A nanobody on the helical face of ComFB

The surface covered by this nanobody lies on ComFB, a late competence development protein from Pseudomonadota. It consists of helices and adjoining loops, with small and aliphatic side chains bordered by charged ones. The structures described here were computed, and the binding effects estimated from them have not been tested by experiment.

The target sequence was: MSVLEQIHNHHEGEVVEAIARHLKDHPGFAGDADVLGDIACLALNRLPPRYIRHSVDYAFYRSEQERLETARAIEEAVQYAFAFVTRREPR

The starting nanobody was: QVQLVESGGGLVQAEGSLRLSCLVSGDYPNVLEMGWYRQAPGKQREFVARILAGVSPDYADSVRGRFTISKDNSKKTLYLQMGSLQPEDTAVYYCRLLSRGDYWGQGTQVTVSS

Predicted starting complex, target first:
Amino acid sequence: MSVLEQIHNHHEGEVVEAIARHLKDHPGFAGDADVLGDIACLALNRLPPRYIRHSVDYAFYRSEQERLETARAIEEAVQYAFAFVTRREPR
Amino acid sequence: QVQLVESGGGLVQAEGSLRLSCLVSGDYPNVLEMGWYRQAPGKQREFVARILAGVSPDYADSVRGRFTISKDNSKKTLYLQMGSLQPEDTAVYYCRLLSRGDYWGQGTQVTVSS
Repeated sequence: MSVLEQIHNHHEGEVVEAIARHLKDHPGFAGDADVLGDIACLALNRLPPRYIRHSVDYAFYRSEQERLETARAIEEAVQYAFAFVTRREPR
Repeated sequence: QVQLVESGGGLVQAEGSLRLSCLVSGDYPNVLEMGWYRQAPGKQREFVARILAGVSPDYADSVRGRFTISKDNSKKTLYLQMGSLQPEDTAVYYCRLLSRGDYWGQGTQVTVSS
């Protein structure tokens, strides 16, 4: 097991859930795993990096305003990523 | 390390029913999708039904109202209950798990005779 296996971006779970919501609202989207992976990368790269080894999430979400801003940023990042990939992949 | 094994396919008469099962081995964080796809001879693989993280199940229009997807986390099994089967439903049905990796089963044949 490498050191990097214990490191993950804290936003990954929420990005996955936002992608799922977008797919539910747009059932005609025909993205395969590579396209959805590109969407996840684009979305994560538009968010402030939050790499962690262990859950230290209470310090990052103490303010309700910070929680709302983060949630909004995640939704916007995912919406941007879907729009970007759709314009770039006409088929 | 991840394996998906489908079962429950077979031959059934039109208007009949089948239940497909998919046993998943392994653990995965951040699962986006657990789903069923199918491929008829000479056609591309098409979406049938899926469970997306945090939302209600999603279905292709051609199966909505006839098929029901469900899962049993304690048994690590994904199900597809297929009712009112028609010859057009004849295909190989594949189970899919999309997480950090994209995993597919080997498929199970469903044949609906008229």

Residues are numbered sequentially along each chain, not by an antibody convention. In the starting model, the nanobody's CDR1 and CDR2 lay against the target helix bearing Val16, Ala20 and Leu23, while CDR3 reached target Glu12 and Ala33. Each mutant was made from the current lead, initially the starting design, and mutations always refer to the nanobody.

N30Y replaced a CDR1 asparagine that grazed target Glu12, Gly13 and Val16. The mutant looked like a worse binder than the current lead in the predictions. It could not be placed reliably on the target, so the ring's contacts were unknown. In this arrangement there may have been no good seat for a larger side chain.

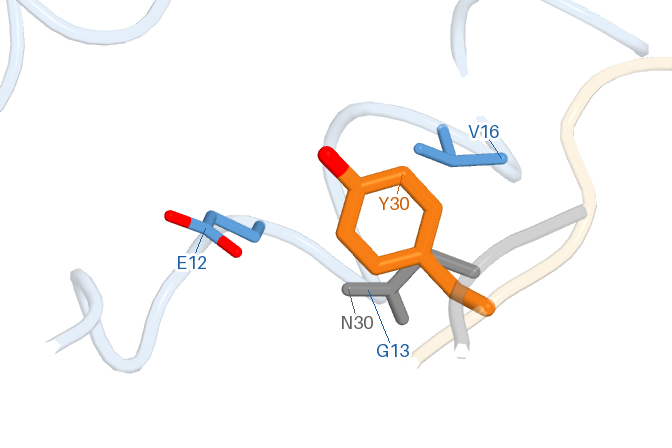
N30Y beside target Glu12, Gly13 and Val16, with the old side chain gray, the new one orange and target residues blue. Only one of the repeated predictions is pictured each time, with dashes for its possible hydrogen bonds; the text follows the consensus of the predictions, so the two can differ.

V55P changed a CDR2 valine that rested against target Arg21 and Lys24. This mutant performed far worse than the current lead in the modeling, and its position became uncertain. Proline restricts the backbone and lacks an amide hydrogen, so it may have distorted the loop as well as removing valine's contacts.

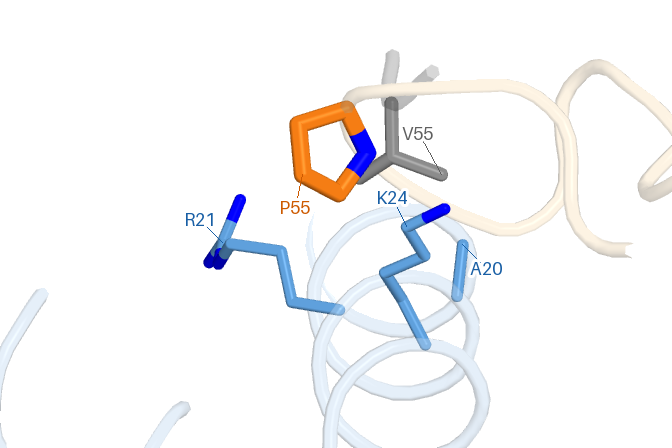
V55P laid onto the earlier design's pose, near target Ala20, Arg21 and Lys24.

L98E put a carboxylate in place of a CDR3 leucine in light contact with target Ala33 and Leu36. The mutation was predicted to weaken binding, and no dependable complex emerged. A charge beside those nonpolar residues would probably shed water without gaining a partner.

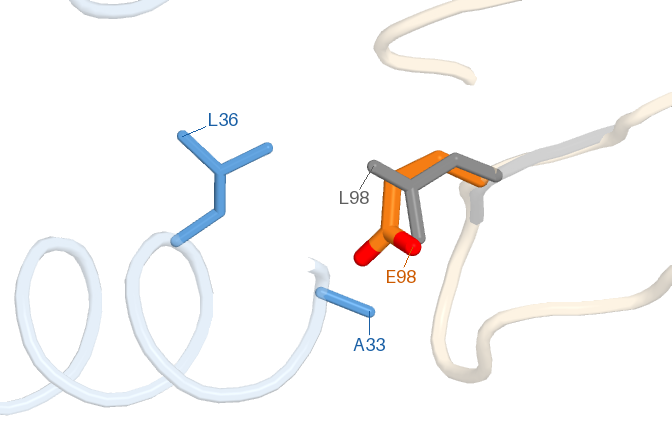
L98E with target Ala33 and Leu36.

L52F introduced an aromatic ring where a CDR2 leucine lay against target Ala20 and Leu23. It produced much weaker predicted binding, with no well-defined placement. Phenylalanine is also hydrophobic, but its broad, rigid ring may not have fitted the space.

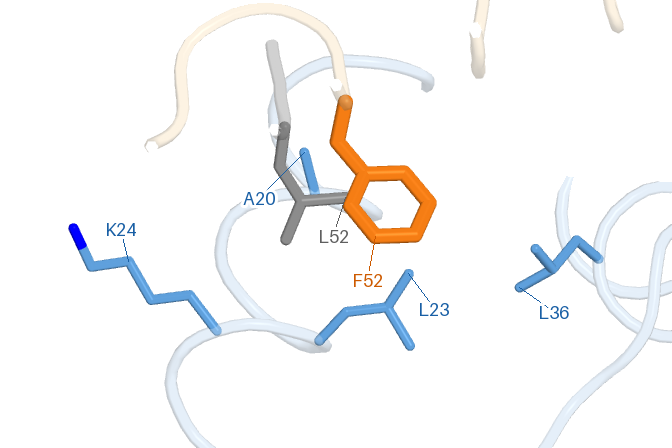
L52F among target Ala20, Leu23, Lys24 and Leu36.

L52I exchanged the same leucine, with its contacts to target Ala20 and Leu23, for an isomer. Computed affinity fell sharply, and the binding geometry was again unresolved. Isoleucine keeps the volume but branches nearer the backbone, suggesting that shape mattered here beyond hydrophobicity.

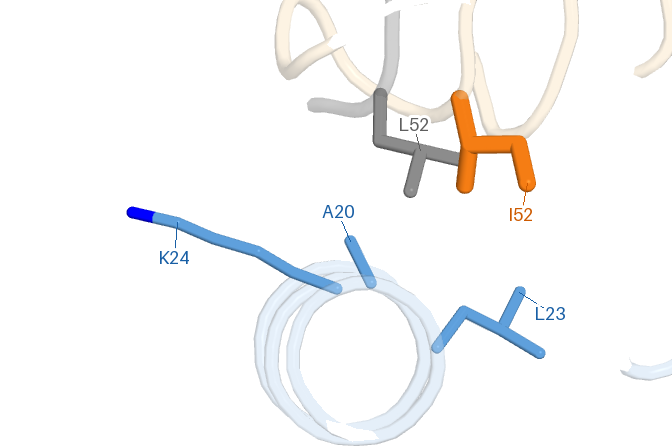
L52I near target Ala20, Leu23 and Lys24.

R50I removed a CDR2 arginine that only brushed target Leu23. The mutant looked like a far worse binder in the model and had no trustworthy orientation. So slight a contact did not explain the loss, although arginine's length and polar tip may have supported neighboring nanobody residues.

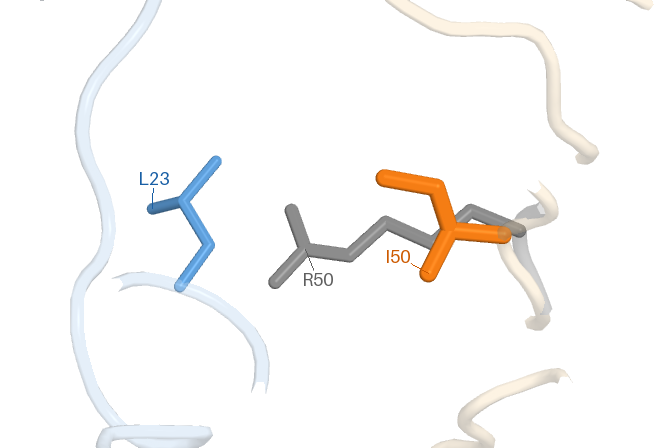
R50I laid onto the earlier design's pose, beside target Leu23.

L32M altered the CDR1 leucine nestled among target Val16, Ile19, Ala20, Leu23 and Leu36. It was predicted to perform worse than the current lead, and its docking was uncertain. Methionine is more flexible and unbranched, and may have filled this nonpolar patch less snugly.

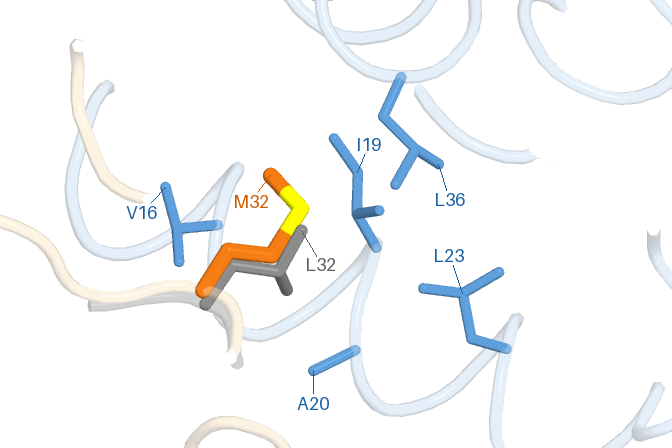
L32M amid target Val16, Ile19, Ala20, Leu23 and Leu36.

L52R placed a positive charge at the leucine that met target Ala20 and Leu23. The calculations indicated weaker binding, though the loss was smaller than with phenylalanine or isoleucine. No reliable arrangement was found. Arginine's flexible stem might adapt more easily than those side chains, but none of them reproduced leucine's shape.

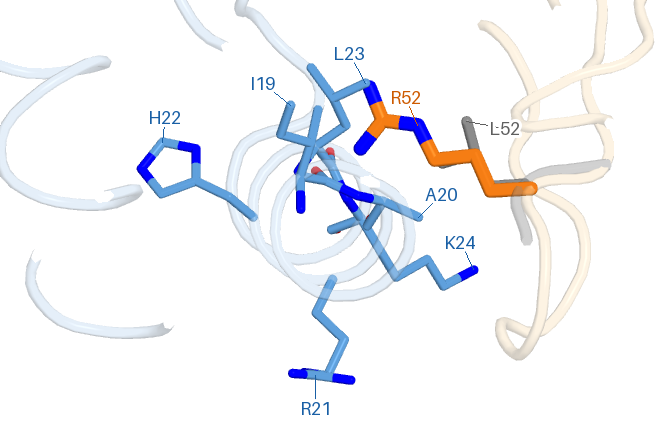
L52R laid onto the earlier design's pose, along target Ile19 through Lys24.

P57T replaced a CDR2 proline whose contact with target Lys24 was a backbone hydrogen bond. It produced tighter predicted binding, and the mutant became the current lead. Thr57 made no persistent contact with the target, but the nanobody shifted. Its Asn30 settled against target Val16, Glu33 against target Ala33, and Arg50 against target Asp32. Meanwhile, its Leu32 left target Ile19 and Ala20, and Leu52 left target Leu23. Releasing proline's backbone constraint probably allowed a better overall seating.

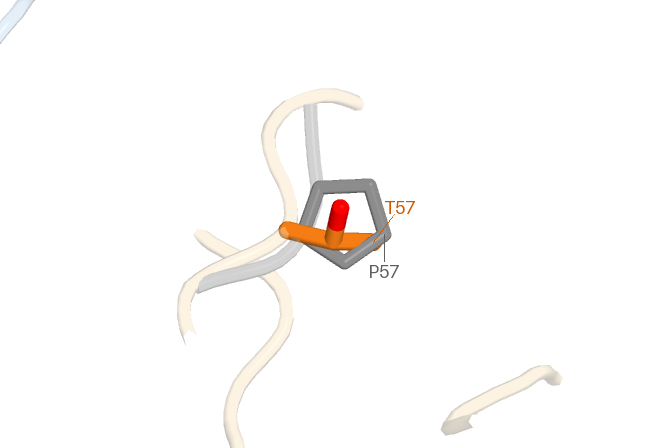
P57T with the old binder laid onto the new pose and no target residue close enough to be drawn.

Y28F removed the hydroxyl from a CDR1 tyrosine that had no lasting contact with the target. Predicted affinity fell steeply relative to the P57T lead, and the complex became ill defined. Target contacts offered no explanation, although the hydroxyl may have helped organize the loop in this particular design.

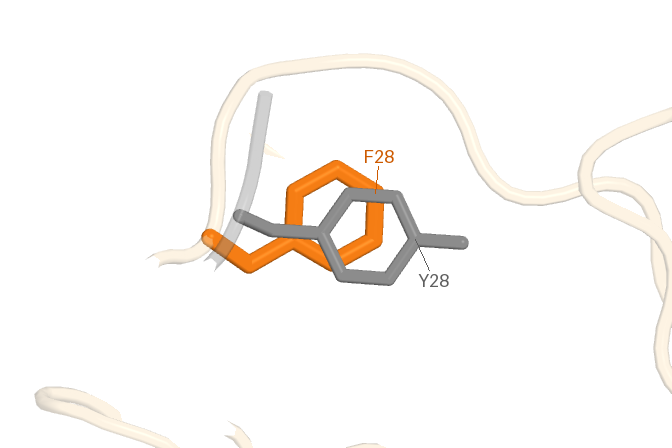
Y28F, with no target residue close enough to be drawn.

A53P changed a CDR2 alanine that sat against target Ala20. The mutant looked like a far worse binder in the predictions and could not be positioned with confidence. Alanine facing alanine implies a close approach, which proline's extra atoms and constrained backbone may have prevented.

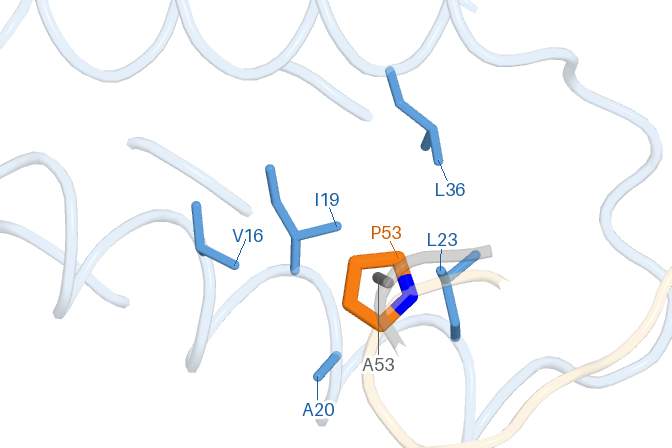
A53P facing target Val16, Ile19, Ala20, Leu23 and Leu36.

R50K substituted lysine for the CDR2 arginine that now rested on target Asp32. In the modeling, the mutant performed worse than the current lead, and its placement was unreliable. Lysine retains the positive charge but lacks the flat guanidinium group with its several hydrogen-bond donors. Together with the isoleucine result, this suggested a need for arginine's reach and shape that charge alone could not meet.

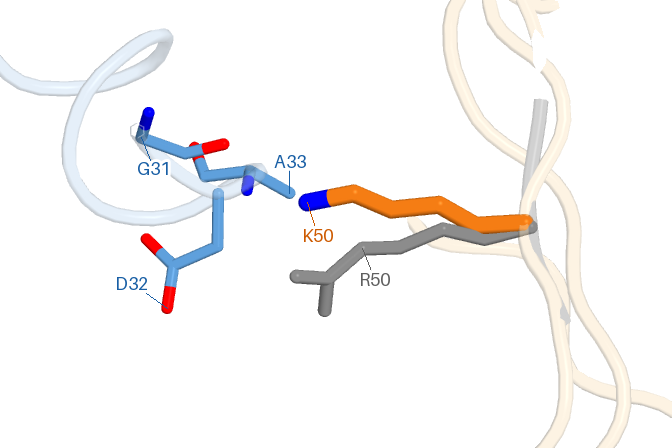
R50K laid onto the earlier design's pose, near target Gly31, Asp32 and Ala33.

N30Y was next made in the P57T background, where Asn30 lay against target Val16. The mutation was predicted to strengthen binding, and this mutant became the current lead, carrying both mutations. Tyr30 hydrogen-bonded to target Glu12 and rested against both Glu12 and Val16. Tyrosine suits such a boundary, offering a ring to nonpolar atoms and a hydroxyl to a carboxylate. Since the same mutation had been unfavorable earlier, the shift accompanying P57T probably made this fit possible.

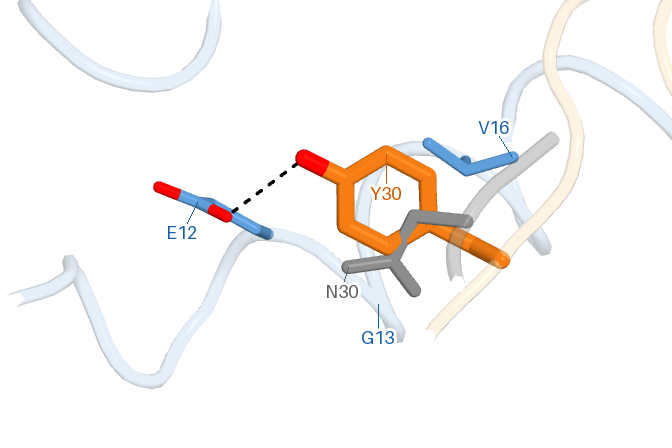
N30Y in the P57T background, beside target Glu12, Gly13 and Val16.

V55A shortened the CDR2 valine, which by then lay against target Ala20 and Leu23. The result was much weaker predicted binding, with no settled position on the target. Alanine lacks valine's two methyl branches and probably left this nonpolar stretch of helix poorly covered. Like the proline mutant, it pointed to a preference for valine's compact, branched shape.

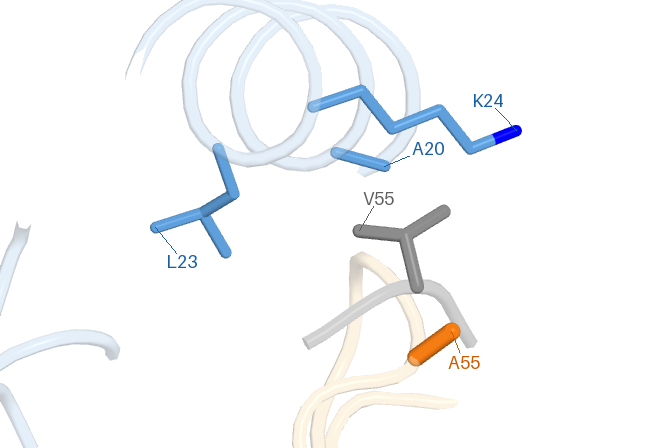
V55A near target Ala20, Leu23 and Lys24.

A53L enlarged the CDR2 alanine that faced target Ala20. With it introduced, computed affinity dropped steeply, and the model gave no dependable complex. The additional hydrophobic bulk may have held the loop away from the helix. Proline and leucine differ greatly in their effects on a backbone, so lack of room was the simplest explanation for both results.

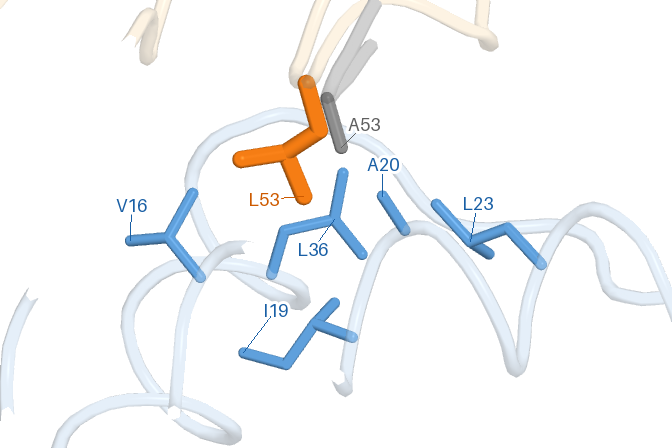
A53L facing target Val16, Ile19, Ala20, Leu23 and Leu36.

R100L replaced the CDR3 arginine that formed a salt bridge with target Glu12 and leaned on target His8. The mutant looked like a far worse binder than the current lead in the calculations, and its orientation was uncertain. Leucine is shorter and cannot pair with a carboxylate, so the mutation probably removed an electrostatic anchor at this end of the interface.

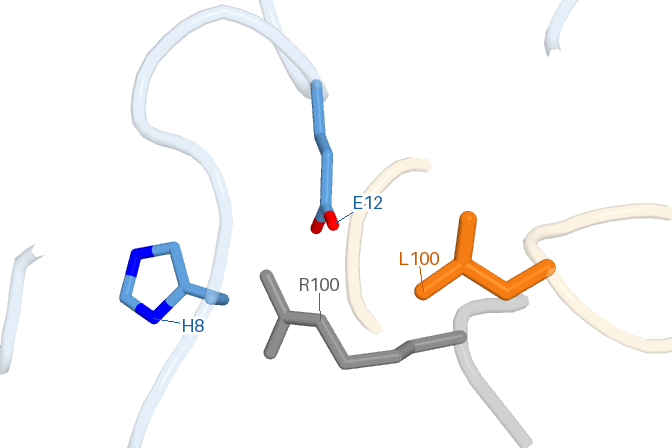
R100L with target His8 and Glu12.

L98A trimmed the CDR3 leucine that just grazed target Ala33. The mutant performed better in the predictions and became the current lead, retaining P57T and N30Y. Ala98 itself still made only faint contact with target Ala33. Elsewhere, nanobody Glu33 gained a hydrogen bond to the backbone of that alanine and Ser56 came to rest on target Leu23, while Leu52 lost its contact with target Ala33. A smaller side chain may have let these neighbors settle, without introducing a charge as glutamate had.

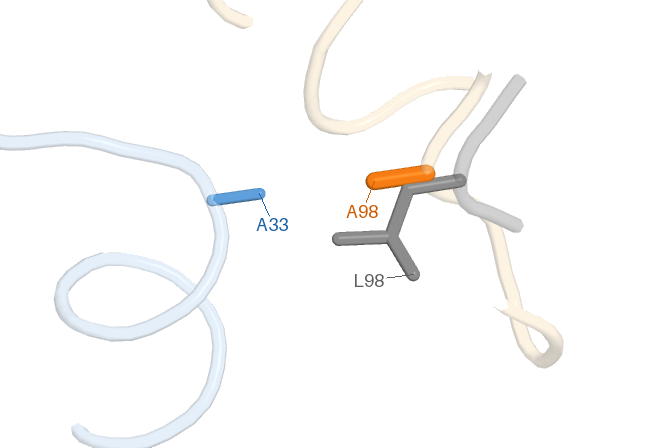
L98A beside target Ala33.

Y28F was made again in the triple mutant, where the CDR1 tyrosine still had no persistent target contact. It was predicted to leave binding essentially unchanged and was not carried forward. Phe28 likewise stayed clear of the target. The contacts did not explain the contrast with the earlier result, though the intervening mutations may have made the complex less dependent on the hydroxyl.

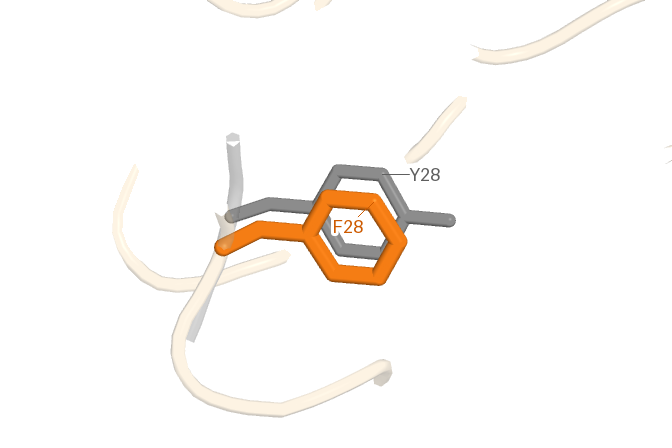
Y28F in the triple mutant, with no target residue close enough to be drawn.

The best design combined N30Y, P57T and L98A. It was predicted to bind far better than the starting nanobody, and its interface was modeled with confidence.

Its sequence was: QVQLVESGGGLVQAEGSLRLSCLVSGDYPYVLEMGWYRQAPGKQREFVARILAGVSTDYADSVRGRFTISKDNSKKTLYLQMGSLQPEDTAVYYCRLASRGDYWGQGTQVTVSS

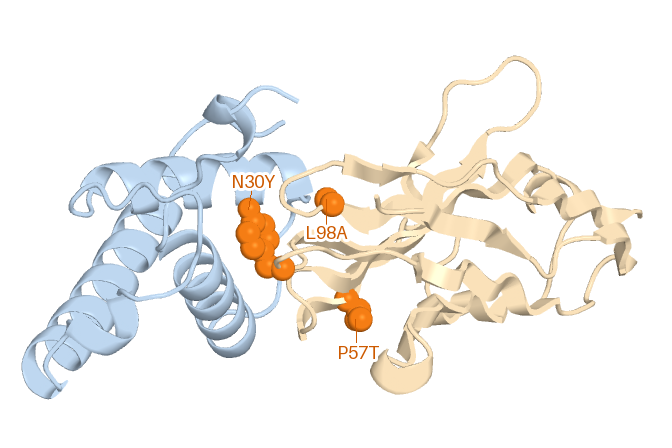
The whole final complex, with the target pale blue, the nanobody pale orange and the side chains that differ from the start shown as orange spheres.

The predictions favored a closely fitted nonpolar center with polar anchors at its edges. In the final model, nanobody Leu32 covered target Val16, Ala53 met target Ala20, and Val55 spanned target Ala20 and Leu23, with Ser56 also on that leucine. Nanobody Leu52 lay against target Phe29, Asp32 and Leu36. At one edge, target Glu12 took a salt bridge from Arg100 and a hydrogen bond from Tyr30. At the other, nanobody Arg50 and Glu33 hydrogen-bonded to the backbone of target Gly31 and Ala33, respectively.

For a binder of this surface, the models therefore favored leucine at positions 32 and 52, valine at 55, small side chains at 53 and 98, and arginine at 50 and 100. They also favored threonine over proline at 57, with tyrosine at 30 paying off only after that change. They disfavored proline at 53 or 55, bulk opposite target Ala20, a negative charge at 98 and loss of the salt bridge to target Glu12. Even conservative exchanges could carry a predicted cost, and a result obtained in one background did not always hold in the next.